# Substitutions in a nanobody against a Bacillota MpsC domain

The starting design is a 119-residue nanobody, numbered sequentially along its chain. It is modelled against a Na+-translocating membrane potential-generating system MpsC domain-containing protein from Bacillota, possibly just one domain of that protein. All structures and binding effects here are computed, not measured in a laboratory.

Target: MKHVKKRIAKIVDELTTYFFSMGATDININLKDEKEFYKISLKCNYKYKGKEKIDKLIKSLKCEKQEGMEEYFWELAGDSDVDTELTLVGMMTDEAEIDYNGNEIEVTLIKYKD

Starting design: QVQLVESGGGLVQAGGTLKLSCAASGSNYKFILTAWYRQAPGKQRELVASIHRKGSISYADSVKGRFTISKDNAENTLYLRMNSLKPEDTAVYYCKAIELRVSTTLDYWGQGTQVTVSS

Predicted structure:
């Protein structure tokens, strides 16, 4: 996949924007270039008390992906709302795990090296 | 607790064939990636072949066309068929499995099986 590191940077950009919309004030990010995959780990606090933004995050990041659609959706990425960009982030990653407890949220994303 | 057990190693003449197996036991885990690594004496452990959860396969250049990785999900077993073996393939071969957890990934390693290729 061409330009994968630029896409990882964009994923971080979109996720941090989403977490700021949830009232995050302390975001920890770890990016690792492993032999088998890229690993993107984020942990932050949040002040958002509803359920809708959490449900949308989970749905968007864990959605089923089709090979080749990443390039198409990346080309469509632009000046759209946060929810649309989060769906495109989900299409660019291969695995996701998410946990939250009302005060903190943790996300781990995997992008396989082919 | 996940346990990986390799088998099928041994001594073989150059040009020969071996099939390695890696049986996974423990609770009903779904690994995001399984792989074979090898380590020759005095060298760093190197990735030989991998297969990830979506089925895509990758090989080291040194083994392409000679080695075939596969897995049997019903038997929870990873295989490496090694054809046209060379003395340079002599190494301890290790099975690796990776489980995705929320805050981290967990690596599981087998204890290894020796492959020795005589000239």

The nanobody sits across the target's strands and adjoining loops. CDR3 lies along the strands, CDR1 packs around the target's Ile110 and Tyr112, and CDR2 forms salt bridges with its Asp94 and Glu95. Each variant is made from, and compared with, the best design so far, called the template.

## Thr105Ala

In CDR3, Thr105 hydrogen-bonds to the target's Lys39. Should we expect alanine to boost binding?

Result: No, a decline is predicted, and the template stands. No reliable pose emerges, though losing the hydroxyl that engages the lysine is a plausible cause.

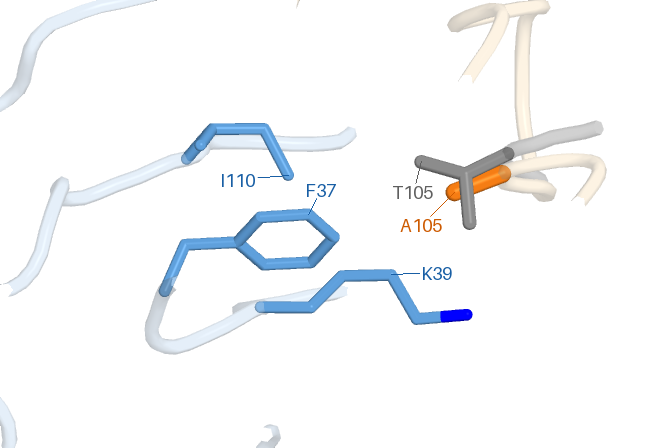
Thr105Ala near the target's Phe37, Lys39 and Ile110, with the old side chain gray, the new one orange and target residues blue. In every panel, a dashed line is a polar contact in that particular model; a bond that most other predictions lack is treated as absent in the text.

## Leu33Val

Leu33 in CDR1 rests against the target's Glu36 and Tyr112. Would valine help or hurt?

Result: It is predicted to help, and this becomes the template. Valine keeps both contacts, and both it and the neighbouring Ile32 now reach the target's Phe37. The shorter side chain may let CDR1 settle closer.

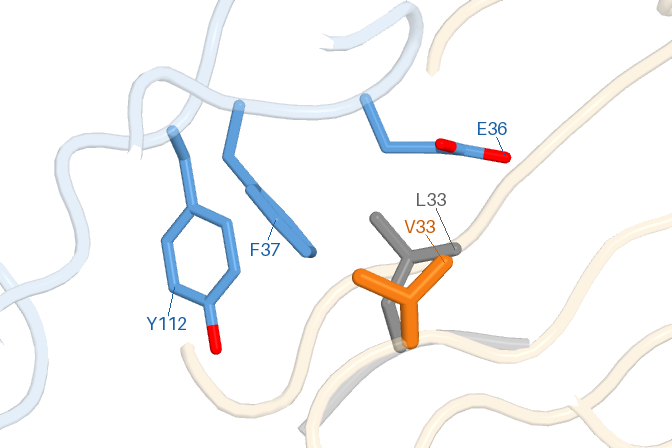
Leu33Val with the target's Glu36, Phe37 and Tyr112.

## Ile98Met

The binder's Ile98, in CDR3, packs against the target's Glu36 and Phe37. Would methionine hurt how the binder sticks?

Result: Yes, it is predicted to hurt badly and is dropped. The model cannot place the binder with confidence. A flexible, unbranched chain may be a poor replacement for compact isoleucine.

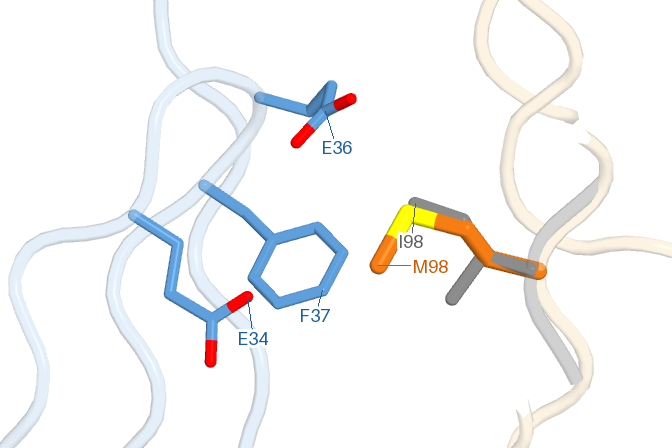
Ile98Met with the target's Glu34, Glu36 and Phe37.

## Val102Lys

Val102 in CDR3 touches the target's Asp99 and Glu106, and its backbone hydrogen-bonds to Thr108. Does lysine favour binding or disfavour it?

Result: Neither, the model suggests, so valine stays. Lysine retains only the Asp99 contact and forms no salt bridge. A positive charge near acidic residues may just offset the lost contacts.

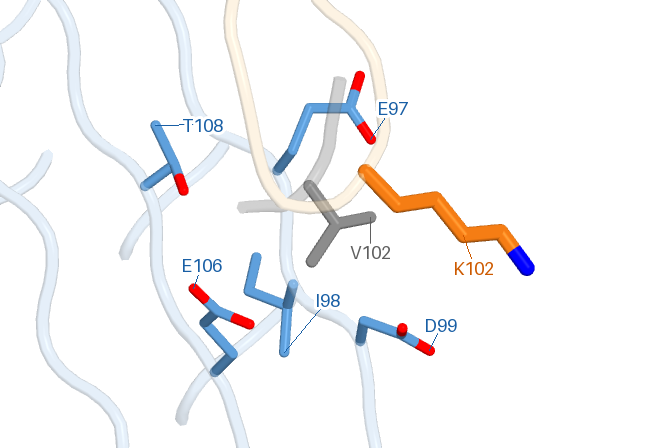
Val102Lys with the target's Glu97, Ile98, Asp99, Glu106 and Thr108.

## Leu100Tyr + Val102Arg + Ser103Leu

Within CDR3, Leu100 packs on the target's Glu97, Thr108 and Ile110, Val102 meets Asp99, Glu106 and Thr108, and Ser103 grazes Ser41, Glu106 and Thr108. Should we expect three larger residues to boost binding?

Result: No, expect a steep decline, and the template is unchanged. There is no dependable pose. The loop may be overcrowded, but this variant cannot single out a culprit.

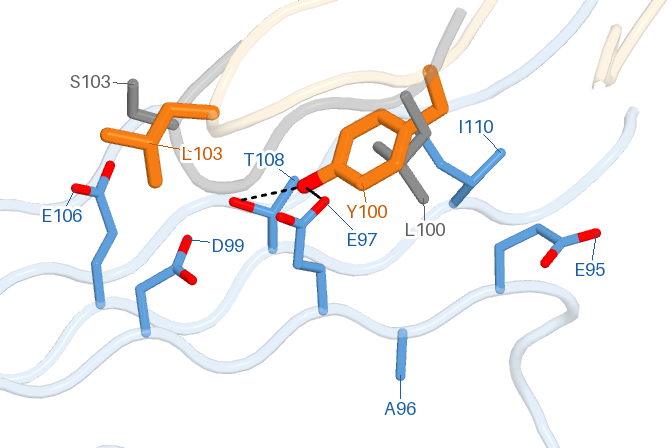
Leu100Tyr and Ser103Leu with the target's Glu95 to Glu97, Asp99, Glu106, Thr108 and Ile110.

## Lys96Thr

Lys96 in CDR3 forms a salt bridge with the target's Glu36. Would threonine help or hurt?

Result: It is predicted to hurt, so lysine stays. Threonine finds no lasting partner, and the binder's Tyr37 and Ile98 also lose Glu36. New hydrogen bonds from the binder's Ser50 and Ser56 apparently cannot replace the charge pair.

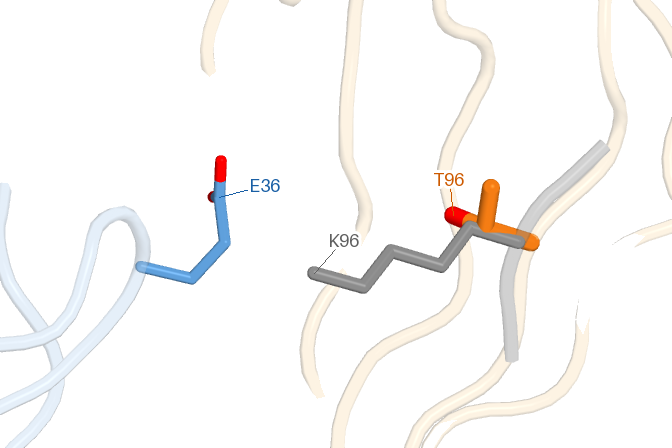
Lys96Thr with the target's Glu36.

## Ile98Leu

Leucine is an isomer of the binder's Ile98, which lies against the target's Glu36 and Phe37. Would the swap weaken binding?

Result: Yes, severely in the prediction, and it is discarded. As with methionine, the pose is uncertain. Both replacements are hydrophobic, which suggests that isoleucine's branching next to the backbone matters here.

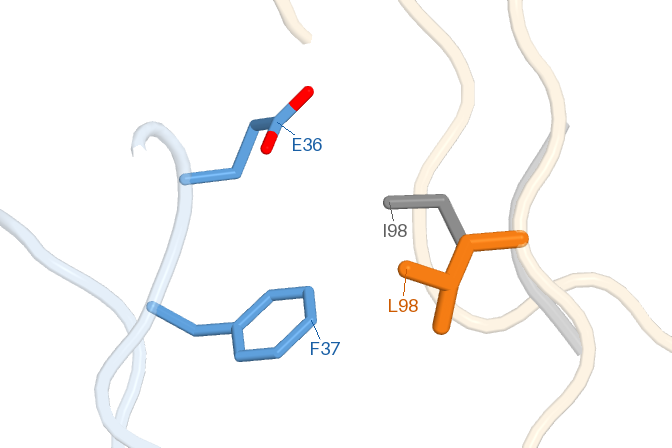
Ile98Leu with the target's Glu36 and Phe37.

## Ser56Gly

Ser56 in CDR2 has no consistent target contact in the template. Does glycine favour binding or disfavour it?

Result: The model favours it, and it joins the template. Glycine makes no steady contact either, so contacts do not explain the gain. It may ease a turn in the loop.

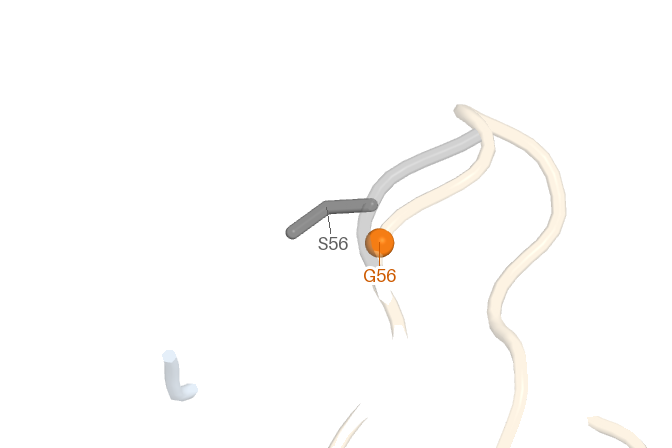
Ser56Gly, with no target residue close enough to draw.

## Leu100Glu

Leu100 in CDR3 covers the target's Glu97, Thr108 and Ile110. Should we expect glutamate to boost binding?

Result: No, a large decline is predicted, and leucine stays. Glutamate loses Thr108 and Ile110, sits close to the target's Glu95 and Glu97, and the pose shifts. Charge repulsion probably compounds the loss of hydrophobic packing.

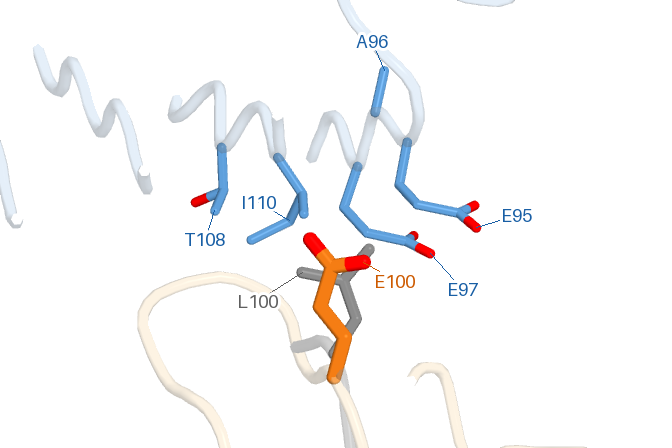
Leu100Glu with the target's Glu95 to Glu97, Thr108 and Ile110.

## Ser103Tyr

Ser103 in CDR3 only brushes the target's Ser41, Glu106 and Thr108. Would tyrosine help or hurt?

Result: Neither, really, in the model, so serine remains. Tyrosine packs on the target's Ser41, Leu42, Lys43 and Glu106 and makes a backbone hydrogen bond to Thr108. The binder's Val102 loses its own bond to Thr108, however, so gains and losses may cancel.

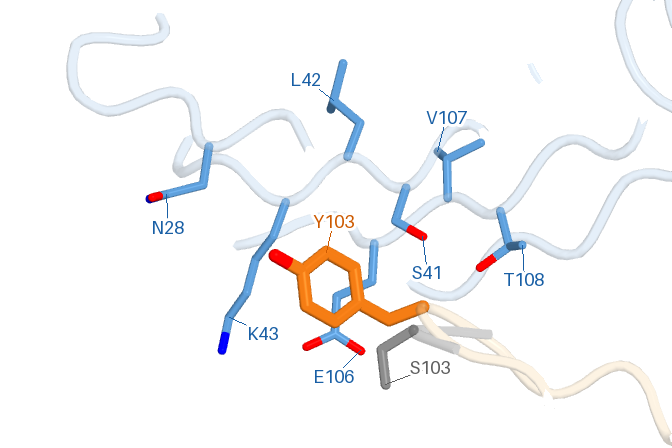
Ser103Tyr with the target's Asn28, Ser41 to Lys43 and Glu106 to Thr108.

## Ile32Leu + Ser58Gly + Leu100Ile

Ile32 in CDR1 packs on the target's Phe37, Glu95 and Ile110, with a backbone hydrogen bond to Tyr112. Ser58 in CDR2 grazes Asp114, and Leu100 in CDR3 covers Glu97, Thr108 and Ile110. Would these substitutions hurt binding?

Result: Yes, they are predicted to hurt greatly and are dropped. Both isomers keep their partners, while Gly58 has no steady contact and the binder's Lys54, Val102 and Thr105 lose some packing. The contacts hardly explain so large a fall, and no single substitution can be blamed.

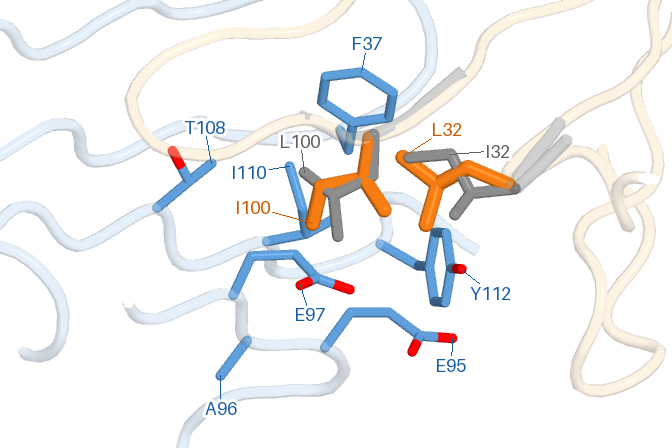
Ile32Leu and Leu100Ile with the target's Phe37, Glu95 to Glu97, Thr108, Ile110 and Tyr112.

## Val102Gln

In the current template, CDR3's Val102 packs on the target's Glu97, Ile98, Asp99 and Glu106, with backbone bonding to Thr108. Does glutamine favour binding or disfavour it?

Result: Neither, by prediction, and the template stands. Glutamine only skims Glu97 and Asp99, while the binder's Ser103 gains hydrogen bonds to Asp99. Together with the lysine result, this suggests a tolerant position.

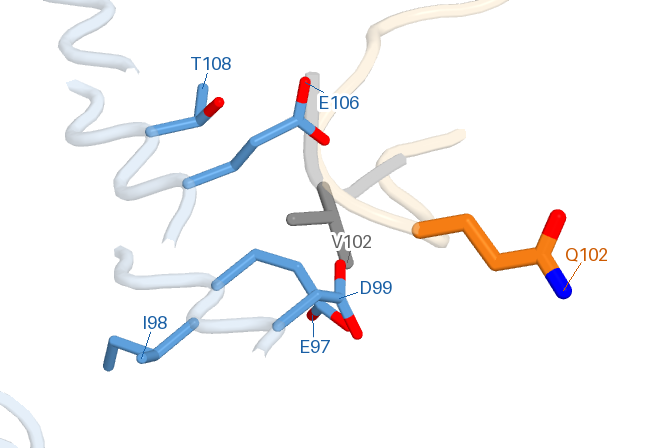
Val102Gln with the target's Glu97 to Asp99, Glu106 and Thr108.

## His52Asn + Ser58Gln + Val102Lys

In CDR2, His52 rests on the target's Tyr112 and Ser58 grazes Asp114. CDR3's Val102 lies on Glu97 to Asp99 and Glu106 and bonds to Thr108. Should we expect this combination to boost binding?

Result: Yes, a boost is predicted, and all three enter the template. Asn52 keeps Tyr112, and Lys102 packs only on Asp99. Gln58 hydrogen-bonds to the backbones of the target's Lys35 and Lys113 and packs on the latter. Its longer reach is an attractive explanation, since Val102Lys alone looked neutral earlier, but neither CDR2 substitution is tested separately.

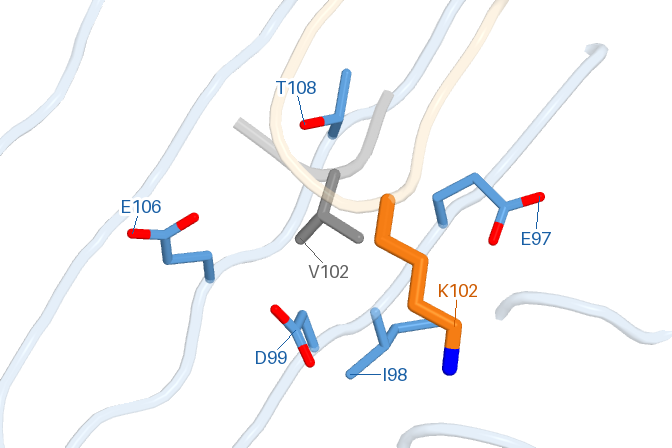
Val102Lys with the target's Glu97 to Asp99, Glu106 and Thr108.

## Thr104Gly

Thr104 in CDR3 makes only glancing contact with the target's Thr108. Would glycine help or hurt?

Result: It should help, the model says, and it is carried forward. Glycine's own contact stays marginal, but the binder's Leu100 regains packing on Thr108. A freer backbone may let the loop seat better.

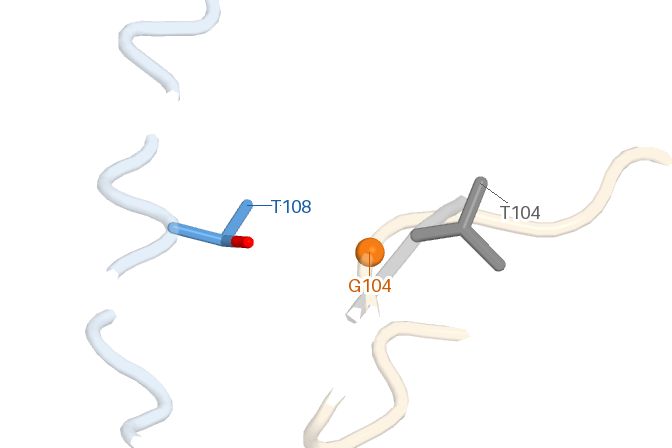
Thr104Gly with the target's Thr108.

## Ile57Asn

Ile57 in CDR2 just brushes the target's Asp114. Would asparagine hurt binding?

Result: No, no real effect is predicted, and isoleucine stays. Asparagine is equally peripheral. The binder's Asn52 gains a hydrogen bond to Asp114 while its Lys54 loses the salt bridge to Asp94, perhaps an even trade.

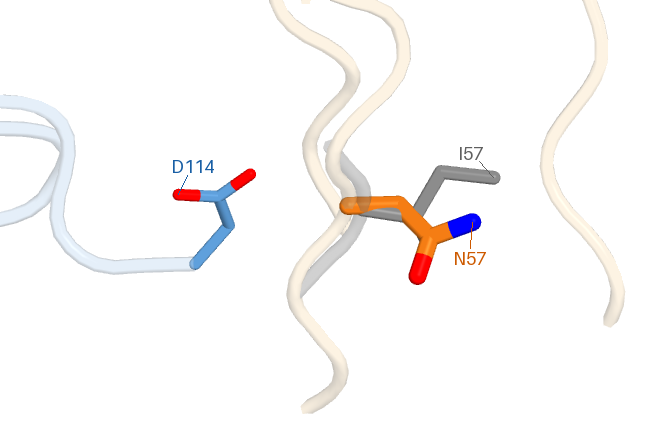
Ile57Asn with the target's Asp114.

## Ile32Glu

Ile32 in CDR1 nestles against the target's Phe37, Glu95 and Ile110, its backbone bonded to Tyr112. Does glutamate favour binding or disfavour it?

Result: The model disfavours it, so isoleucine remains. Glutamate hydrogen-bonds to Tyr112 but gives up Phe37 and Ile110 and lies near the like-charged Glu95. An acid seems ill suited to this hydrophobic patch with its acidic rim.

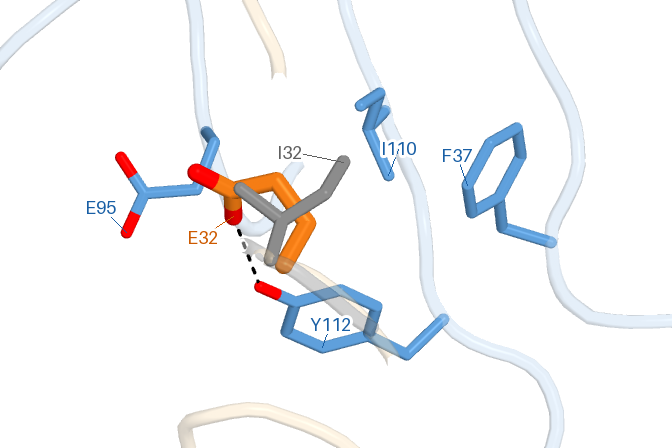
Ile32Glu with the target's Phe37, Glu95, Ile110 and Tyr112.

## Leu100Tyr

CDR3's Leu100 now packs on the target's Glu95, Glu97, Thr108 and Ile110. Should we expect tyrosine alone to boost binding?

Result: No, expect a sharp decline, and the template stands. Tyrosine keeps those partners, adds Ala96 and hydrogen-bonds to the backbones of Glu97 and Thr108, while the binder's Ile32 loses Glu95. These richer contacts do not explain the fall, though the site may suit leucine's size and shape better.

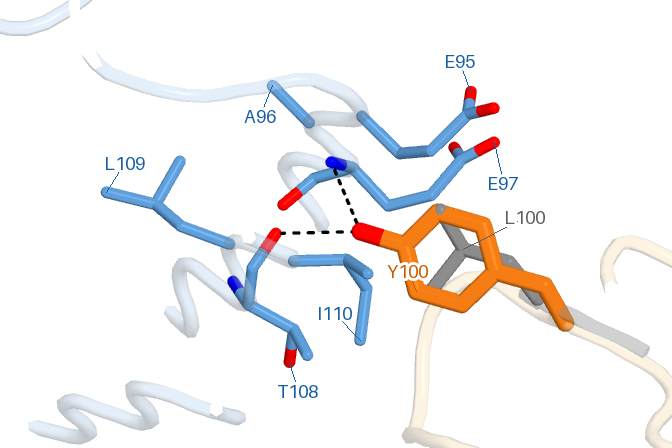
Leu100Tyr with the target's Glu95 to Glu97 and Thr108 to Ile110.

## What the predictions favour

The best design carries Leu33Val + His52Asn + Ser56Gly + Ser58Gln + Val102Lys + Thr104Gly. It is predicted to bind far better than the start, with a confidently modelled interface.

Final design: QVQLVESGGGLVQAGGTLKLSCAASGSNYKFIVTAWYRQAPGKQRELVASINRKGGIQYADSVKGRFTISKDNAENTLYLRMNSLKPEDTAVYYCKAIELRKSGTLDYWGQGTQVTVSS

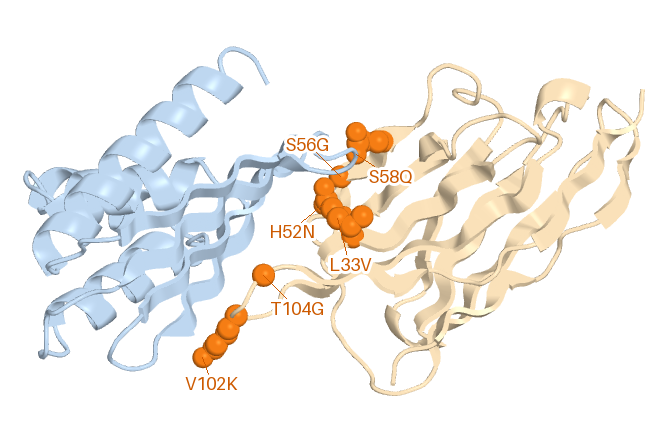
The final complex, with the target pale blue, the binder pale orange and side chains that differ from the start as orange spheres.

The predictions favour closely fitting aliphatic side chains at the centre: the binder's Ile32, Val33 and Ile98 around the target's Phe37, and Leu100 over its Thr108 and Ile110.

Around these, they favour polar partners. The binder's Lys96 and Tyr37 hold the target's Glu36, Thr105 bonds to Lys39, and Arg53 and Lys54 pair with Glu95 and Asp94. Gln58 reaches the target's loop backbones, although its separate contribution is unknown. Glycine suits binder positions 56 and 104, while 57, 102 and 103 tolerate the single substitutions tried.

The predictions argue against acids at binder positions 32 and 100, tyrosine at 100, even conservative swaps at 98, and removing the polar contacts at 96 and 105. On this target, extra contacts alone do not promise better predicted binding.